The target is UPF0225 protein D7I43_26390.

Target sequence: MGTVAKRGRRSSAPGDRAAPCPCGSGGPYARCCGPLHRGEVDAATAEALMRSRFSAFAVGDAGYLLRSWHERTRPARITLDPDRRWTRLEILATDRGGLLDTVGAVEFRAHYRAAGRPGTLTERSRFVRADGRWVYLDAEPG

Starting minibinder: MKKIKKILKEIFKYLKFFYKYGNPKEFEYLIEKYKEYIKKGKYEKFLKYLKNFYEKNFNNKGP

Predicted starting complex, target first:
Amino acid sequence: MGTVAKRGRRSSAPGDRAAPCPCGSGGPYARCCGPLHRGEVDAATAEALMRSRFSAFAVGDAGYLLRSWHERTRPARITLDPDRRWTRLEILATDRGGLLDTVGAVEFRAHYRAAGRPGTLTERSRFVRADGRWVYLDAEPG
Amino acid sequence: MKKIKKILKEIFKYLKFFYKYGNPKEFEYLIEKYKEYIKKGKYEKFLKYLKNFYEKNFNNKGP
Repeated sequence: MGTVAKRGRRSSAPGDRAAPCPCGSGGPYARCCGPLHRGEVDAATAEALMRSRFSAFAVGDAGYLLRSWHERTRPARITLDPDRRWTRLEILATDRGGLLDTVGAVEFRAHYRAAGRPGTLTERSRFVRADGRWVYLDAEPG
Repeated sequence: MKKIKKILKEIFKYLKFFYKYGNPKEFEYLIEKYKEYIKKGKYEKFLKYLKNFYEKNFNNKGP
């Protein structure tokens, strides 16, 4: 837990300040998901958390993924697949997850390339507020 | 009833795996979910839930 903020610098190399955020929000990483990865702010909504977690997969920030995961469902460690490059996130639907909610769900389609081939992952992820912060809980079965 | 027996056997295989390699809070949560699904007779859905949970937590399959 204490080392999570240190890992947020991996994807934001000094020369990449203008790099677009992987989450697709339209802004640069440094002003979009970067502050969340560095622990400077918390996600205000379940959708914002979903976007920040996609970005963390894209930039390789395993510490942020663990920190933003509900303690009851969190794995002991995360080893990100180096052969899978996450390229684009589509938010398909949201259910609750707003500023005043304590639960929410986000349906999304995440695009990736593996072994030079494109692929997608479509899921409906559940999120809850734990101690005032949005965290990832689990994926709903289909 | 052979189908449900097979499904339960696979469910317990996953639960034993999580008991051995997961943390106690994780296992406790999965037992709560087991009780919820089984009360409603949703054996296949719980197995699917466990498979997704495994893929997310141990294979890091994606966001």

All structures and binding outcomes described here were computed, not measured.

## Variant 1: Glu32Asp and Tyr49Leu

Glu32Asp with Tyr49Leu produced looser predicted binding than the starting design. Binder Glu32, in helix 2, had formed a salt bridge with target Arg72. Binder Tyr49, in helix 3, had hydrogen-bonded to target Asp138 and lain against it and Pro141. The variant could not be placed reliably, and neither mutation could be blamed alone.

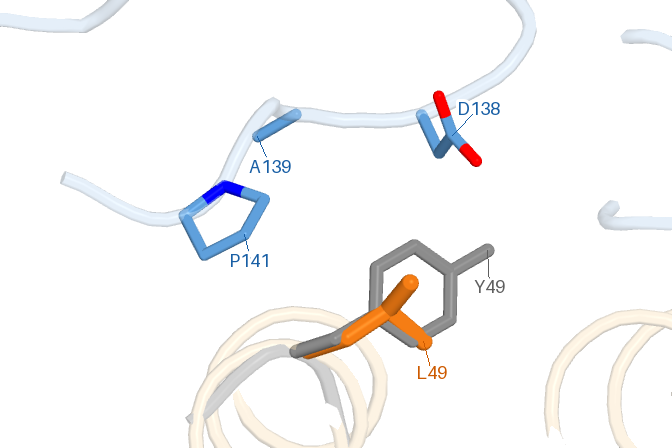
Tyr49Leu is overlaid on the earlier pose, with the old side chain gray, the new one orange, and target Asp138, Ala139 and Pro141 blue. The close-ups each come from a single predicted structure, whose polar contacts are dashed; the text goes by what most predictions agree on, which may be fewer bonds.

## Variant 2: Asn23Glu

The Asn23Glu variant's affinity was estimated to be lower than that of the starting design, still the current lead. Binder Asn23, in a loop, had hydrogen-bonded to the backbone of target Arg74. That bond may have mattered in this background, although the variant's pose was too uncertain to tell.

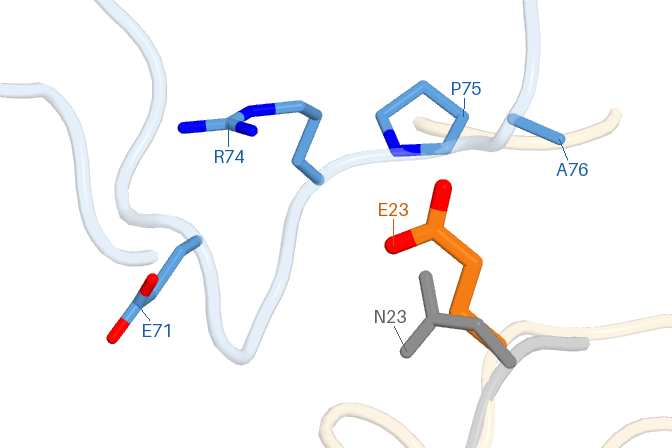
Asn23Glu is overlaid on the earlier pose near target Arg74, Pro75 and Ala76.

## Variant 3: Tyr49Phe

Taken alone, Tyr49Phe was predicted to bind less tightly than the current lead. No dependable pose emerged. Phenylalanine keeps the ring and lacks only the hydroxyl, which suggested that the hydrogen bond to target Asp138 was useful.

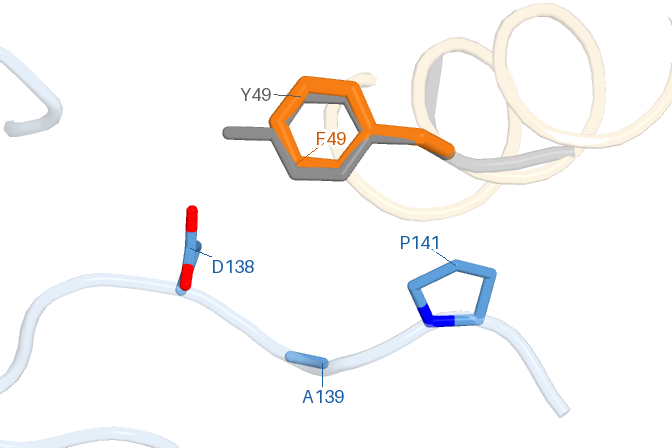
Tyr49Phe is overlaid on the earlier pose beside target Asp138 and Pro141.

## Variant 4: Pro63Glu

Incorporating Pro63Glu reduced the computed affinity. Pro63, ending the binder's terminal loop, had nestled against target Met50, Phe54, Phe57 and Trp86. The new arrangement was unresolved, but a carboxylate would probably be costly to bury among these hydrophobic side chains.

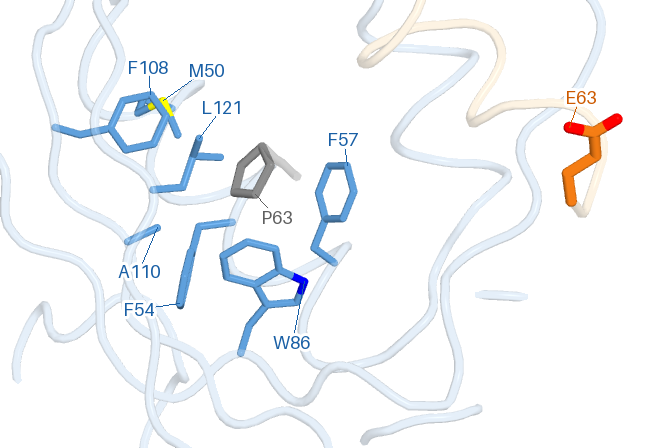
Pro63Glu is overlaid on the earlier pose among target Met50, Phe54, Phe57 and Trp86.

## Variant 5: Glu26Gln

For predicted binding, Glu26Gln was beneficial, and this variant became the current lead. Binder Glu26, in helix 2, had only grazed target Arg72, Thr73 and Arg74. Glutamine rested against Thr73 and hydrogen-bonded to the backbones of Thr73 and Arg74. An amide can donate hydrogen bonds to backbone carbonyls, whereas a carboxylate cannot, which plausibly explained the gain. Elsewhere, binder Asn52 gained a hydrogen bond to target Glu123, and binder Asn57 lost its bond to the backbone of target Thr73.

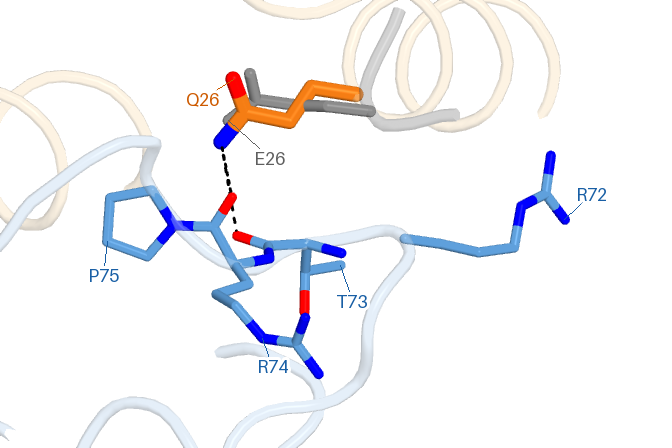
Glu26Gln is shown with target Arg72, Thr73 and Arg74.

## Variant 6: Pro63Phe

Compared with the current lead, Pro63Phe produced looser modelled binding. Phenylalanine kept proline's hydrophobic partners and also reached target Phe108 and Ala110, but binder Asn23 lost its bond to the backbone of target Arg74. Accommodating the larger ring may have disturbed the fit elsewhere.

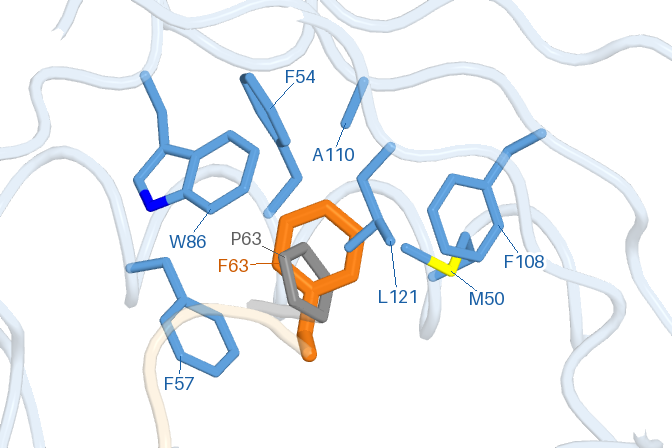
Pro63Phe is shown among target Met50, Phe54, Phe57, Trp86, Phe108 and Ala110.

## Variant 7: Gln26Thr and Tyr29Gln

With Gln26Thr and Tyr29Gln, affinity was estimated to be far below that of the current lead. Binder Tyr29, in helix 2, had lain against target Arg72, Thr73 and Leu137 while hydrogen-bonding to Arg126 and Asp138. Losing its ring probably cost packing, and threonine may have been too short to replace the bonds made by binder Gln26. No reliable pose was obtained, and the two effects could not be separated.

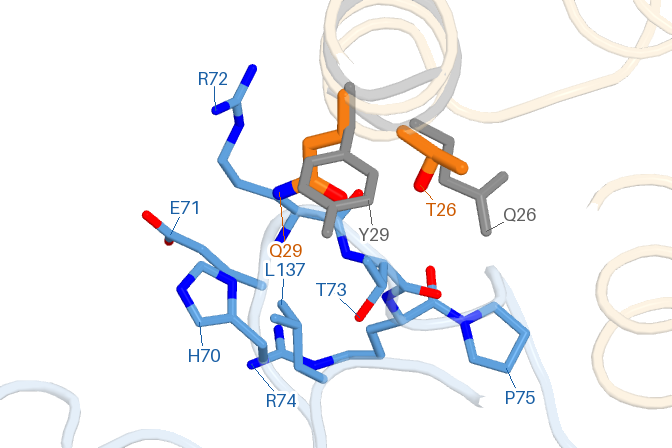
Gln26Thr and Tyr29Gln are overlaid on the earlier pose near target Arg72, Thr73, Arg74 and Leu137.

## Variant 8: Tyr29Asn and Tyr37Phe

The variant carrying Tyr29Asn and Tyr37Phe was expected to bind far less tightly than the current lead. Binder Tyr37, also in helix 2, had leaned on target Pro141, and the new contacts could not be established. Another large loss on replacing binder Tyr29 pointed to its importance, though neither variant isolated it.

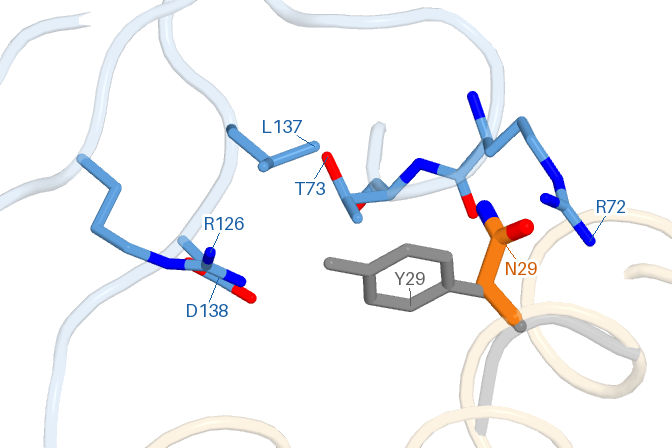
Tyr29Asn is overlaid on the earlier pose near target Arg126, Leu137 and Asp138.

## Variant 9: Tyr49His

Introducing Tyr49His lowered the predicted affinity relative to the current lead. Histidine still sat against target Asp138 and Pro141 but made no hydrogen bond to Asp138. Binder Lys48 gained a bond to the backbone of target Pro141, while binder Asn52 lost its bond to target Glu123. As with phenylalanine, a ring without tyrosine's hydroxyl seemed insufficient.

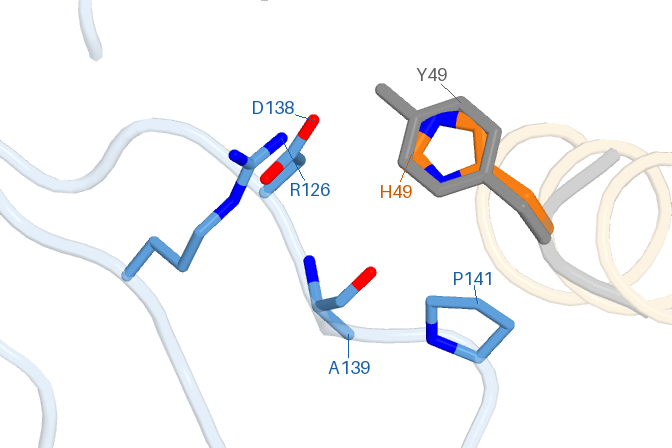
Tyr49His is shown beside target Asp138 and Pro141.

## Variant 10: Lys25Ala

As far as modelled binding went, Lys25Ala was about neutral, and the current lead was retained. Binder Lys25, in helix 2, had formed a salt bridge with target Glu71, whereas alanine merely brushed target Arg72. The bridge apparently added little, as often happens when water competes for the charges.

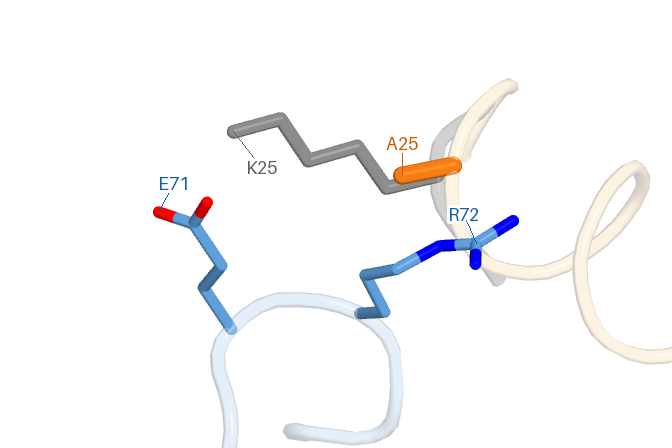
Lys25Ala is shown with target Glu71 and Arg72.

## Variant 11: Pro63Ala

The Pro63Ala variant was a weaker predicted binder than the current lead. Alanine touched target Trp86 and Phe108 but gave up Met50, Phe54 and Phe57. With smaller, larger and charged replacements all faring worse, proline's compact, rigid ring appeared well matched to this patch.

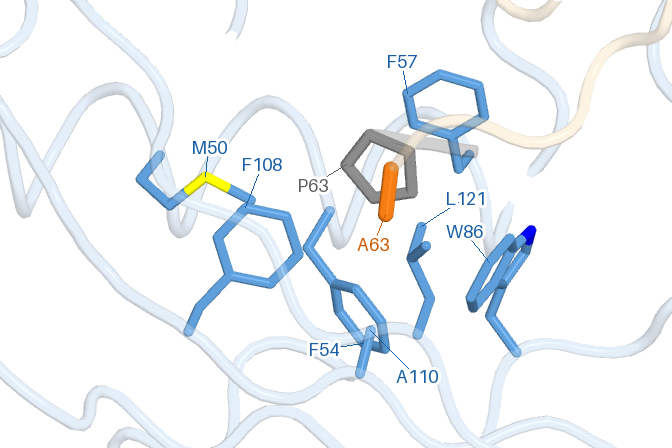
Pro63Ala is shown among target Met50, Phe54, Phe57, Trp86 and Phe108.

## Variant 12: Asn52Ile and Asn60Gly

Asn52Ile with Asn60Gly produced tighter computed binding, and both joined Gln26 in the current lead. In binder helix 3, position 52 traded its hydrogen bond to target Glu123 for glancing contacts around Glu123 and Pro141. In the binder's terminal loop, position 60 lost its packing against target Thr79 and its bond to that residue's backbone. Binder Lys48 gained a hydrogen bond to the backbone of target Pro141. Glycine may have eased the loop's conformation, but the contacts did not clearly explain the gain or assign it to either mutation.

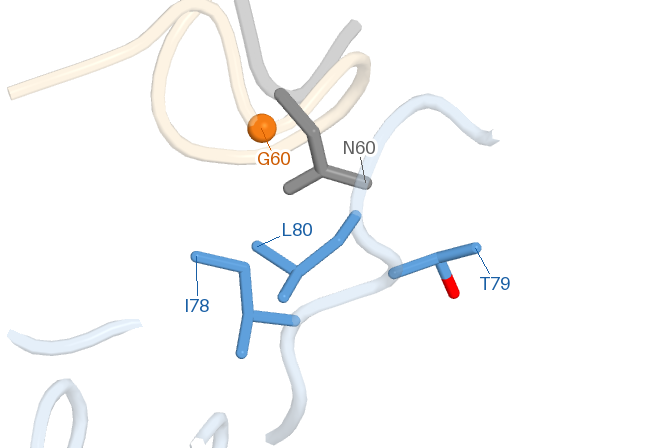
Asn60Gly is shown near target Ile78, Thr79 and Leu80.

## Variant 13: Asn23Tyr and Phe53Leu

The estimated affinity with Asn23Tyr and Phe53Leu was much lower than that of the current lead. Binder Tyr23 hydrogen-bonded to the backbones of target Glu71 and Arg74 and lay against Arg74. In binder helix 3, Leu53 scarcely reached target Thr73, where phenylalanine had packed. Binder Gln26 also lost its packing against target Thr73 and its bond to Arg74, and binder Tyr29 parted from target Leu137. Together, the mutations seemed to unsettle contacts worth more than those they added.

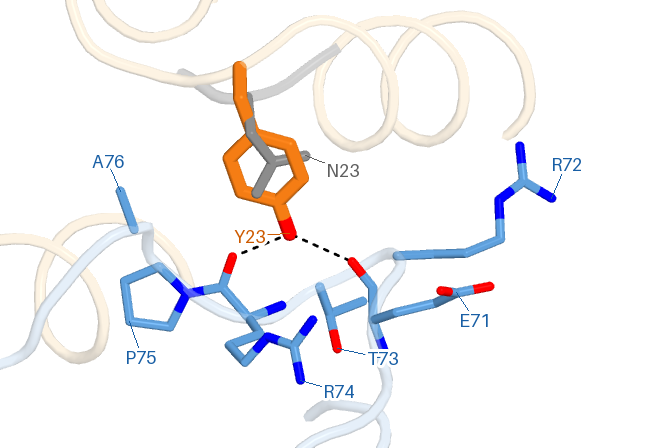
Asn23Tyr is shown with target Glu71 through Ala76.

## Variant 14: Asn23Glu

Added alone to the current lead, Asn23Glu was predicted to tighten binding, and it was carried forward. Binder Glu23 gave up the backbone bond to target Arg74 and rested against target Ala76. The same mutation had hurt the starting design. Perhaps binder Gln26, now bonding to that backbone, had made the asparagine dispensable, although binder positions 52 and 60 had changed too. The new contact alone did not account for the improvement.

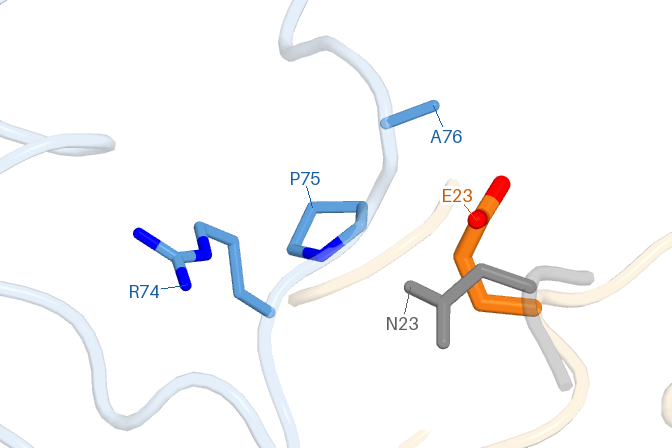
Asn23Glu is shown beside target Arg74, Pro75 and Ala76.

## Variant 15: Gly62Trp

Incorporating Gly62Trp into the current lead reduced its modelled affinity. Glycine, in the binder's terminal loop, had only skimmed the target, while tryptophan pressed against target Phe57 and Phe108. Binder Ile52 also gained packing against target Pro141. However, the backbone of binder Lys61 lost its hydrogen bond to target Arg84, and binder Gln26 no longer lay against target Arg74. The added bulk may have displaced the loop.

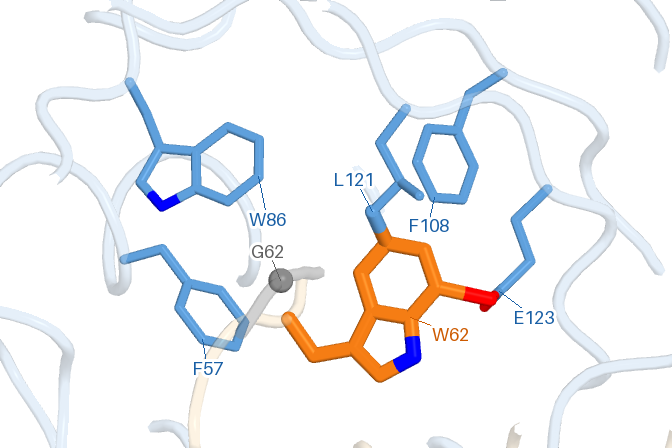
Gly62Trp is shown near target Phe57, Trp86 and Phe108.

## Variant 16: Lys13Glu

For predicted binding, Lys13Glu was roughly neutral, leaving the current lead unchanged. Neither residue at this position in binder helix 1 made lasting contact with the target, which probably explained why the charge reversal was tolerated.

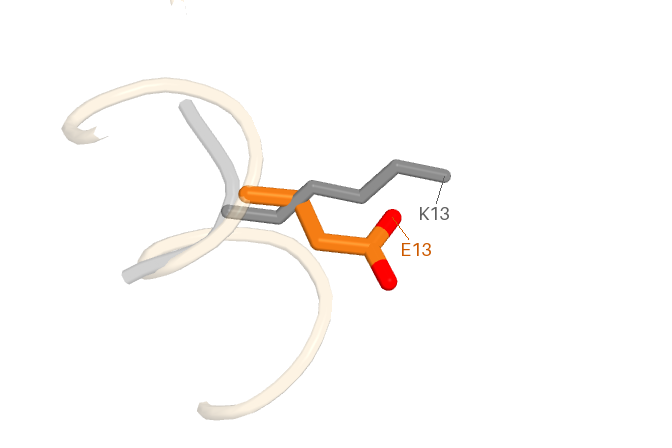
Lys13Glu is shown with no target residue close enough to draw.

## The resulting design

The best design was variant 14, combining Asn23Glu, Glu26Gln, Asn52Ile and Asn60Gly. Its predicted binding was far better than at the start, and its interface was modelled with confidence.

Final sequence: MKKIKKILKEIFKYLKFFYKYGEPKQFEYLIEKYKEYIKKGKYEKFLKYLKIFYEKNFNGKGP

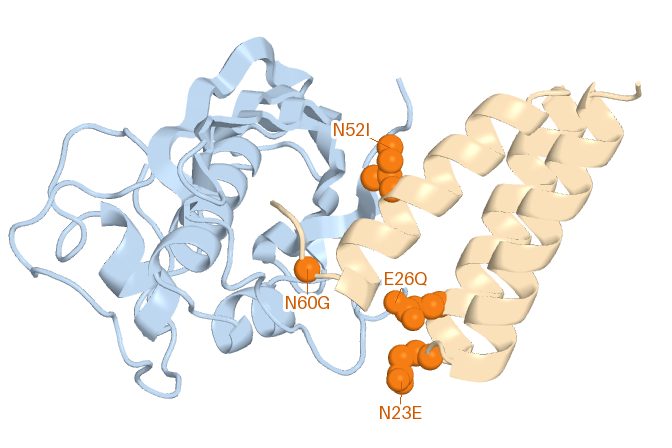
The final complex is shown with the target pale blue, the binder pale orange and the mutated side chains as orange spheres.

## What this target wants

The predictions favored a binder with glutamine at 26, bonding to the backbone of target Thr73 and Arg74, and tyrosines at 29 and 49, combining packing with hydrogen bonds to target Asp138. They also favored a compact proline at binder position 63, against the hydrophobic patch around target Trp86, and phenylalanine at 53, against target Thr73. Support for binder Tyr29 and Phe53, as for Ile52 and Gly60, came only from paired mutations.

Glutamate at binder position 23 was favored only after the other retained mutations, while positions 13 and 25 tolerated the replacements tried. The predictions argued against removing the hydroxyl of binder Tyr49, shrinking or charging position 63, or placing bulky aromatics at 62 or 63, where extra local packing came with lost hydrogen bonds elsewhere.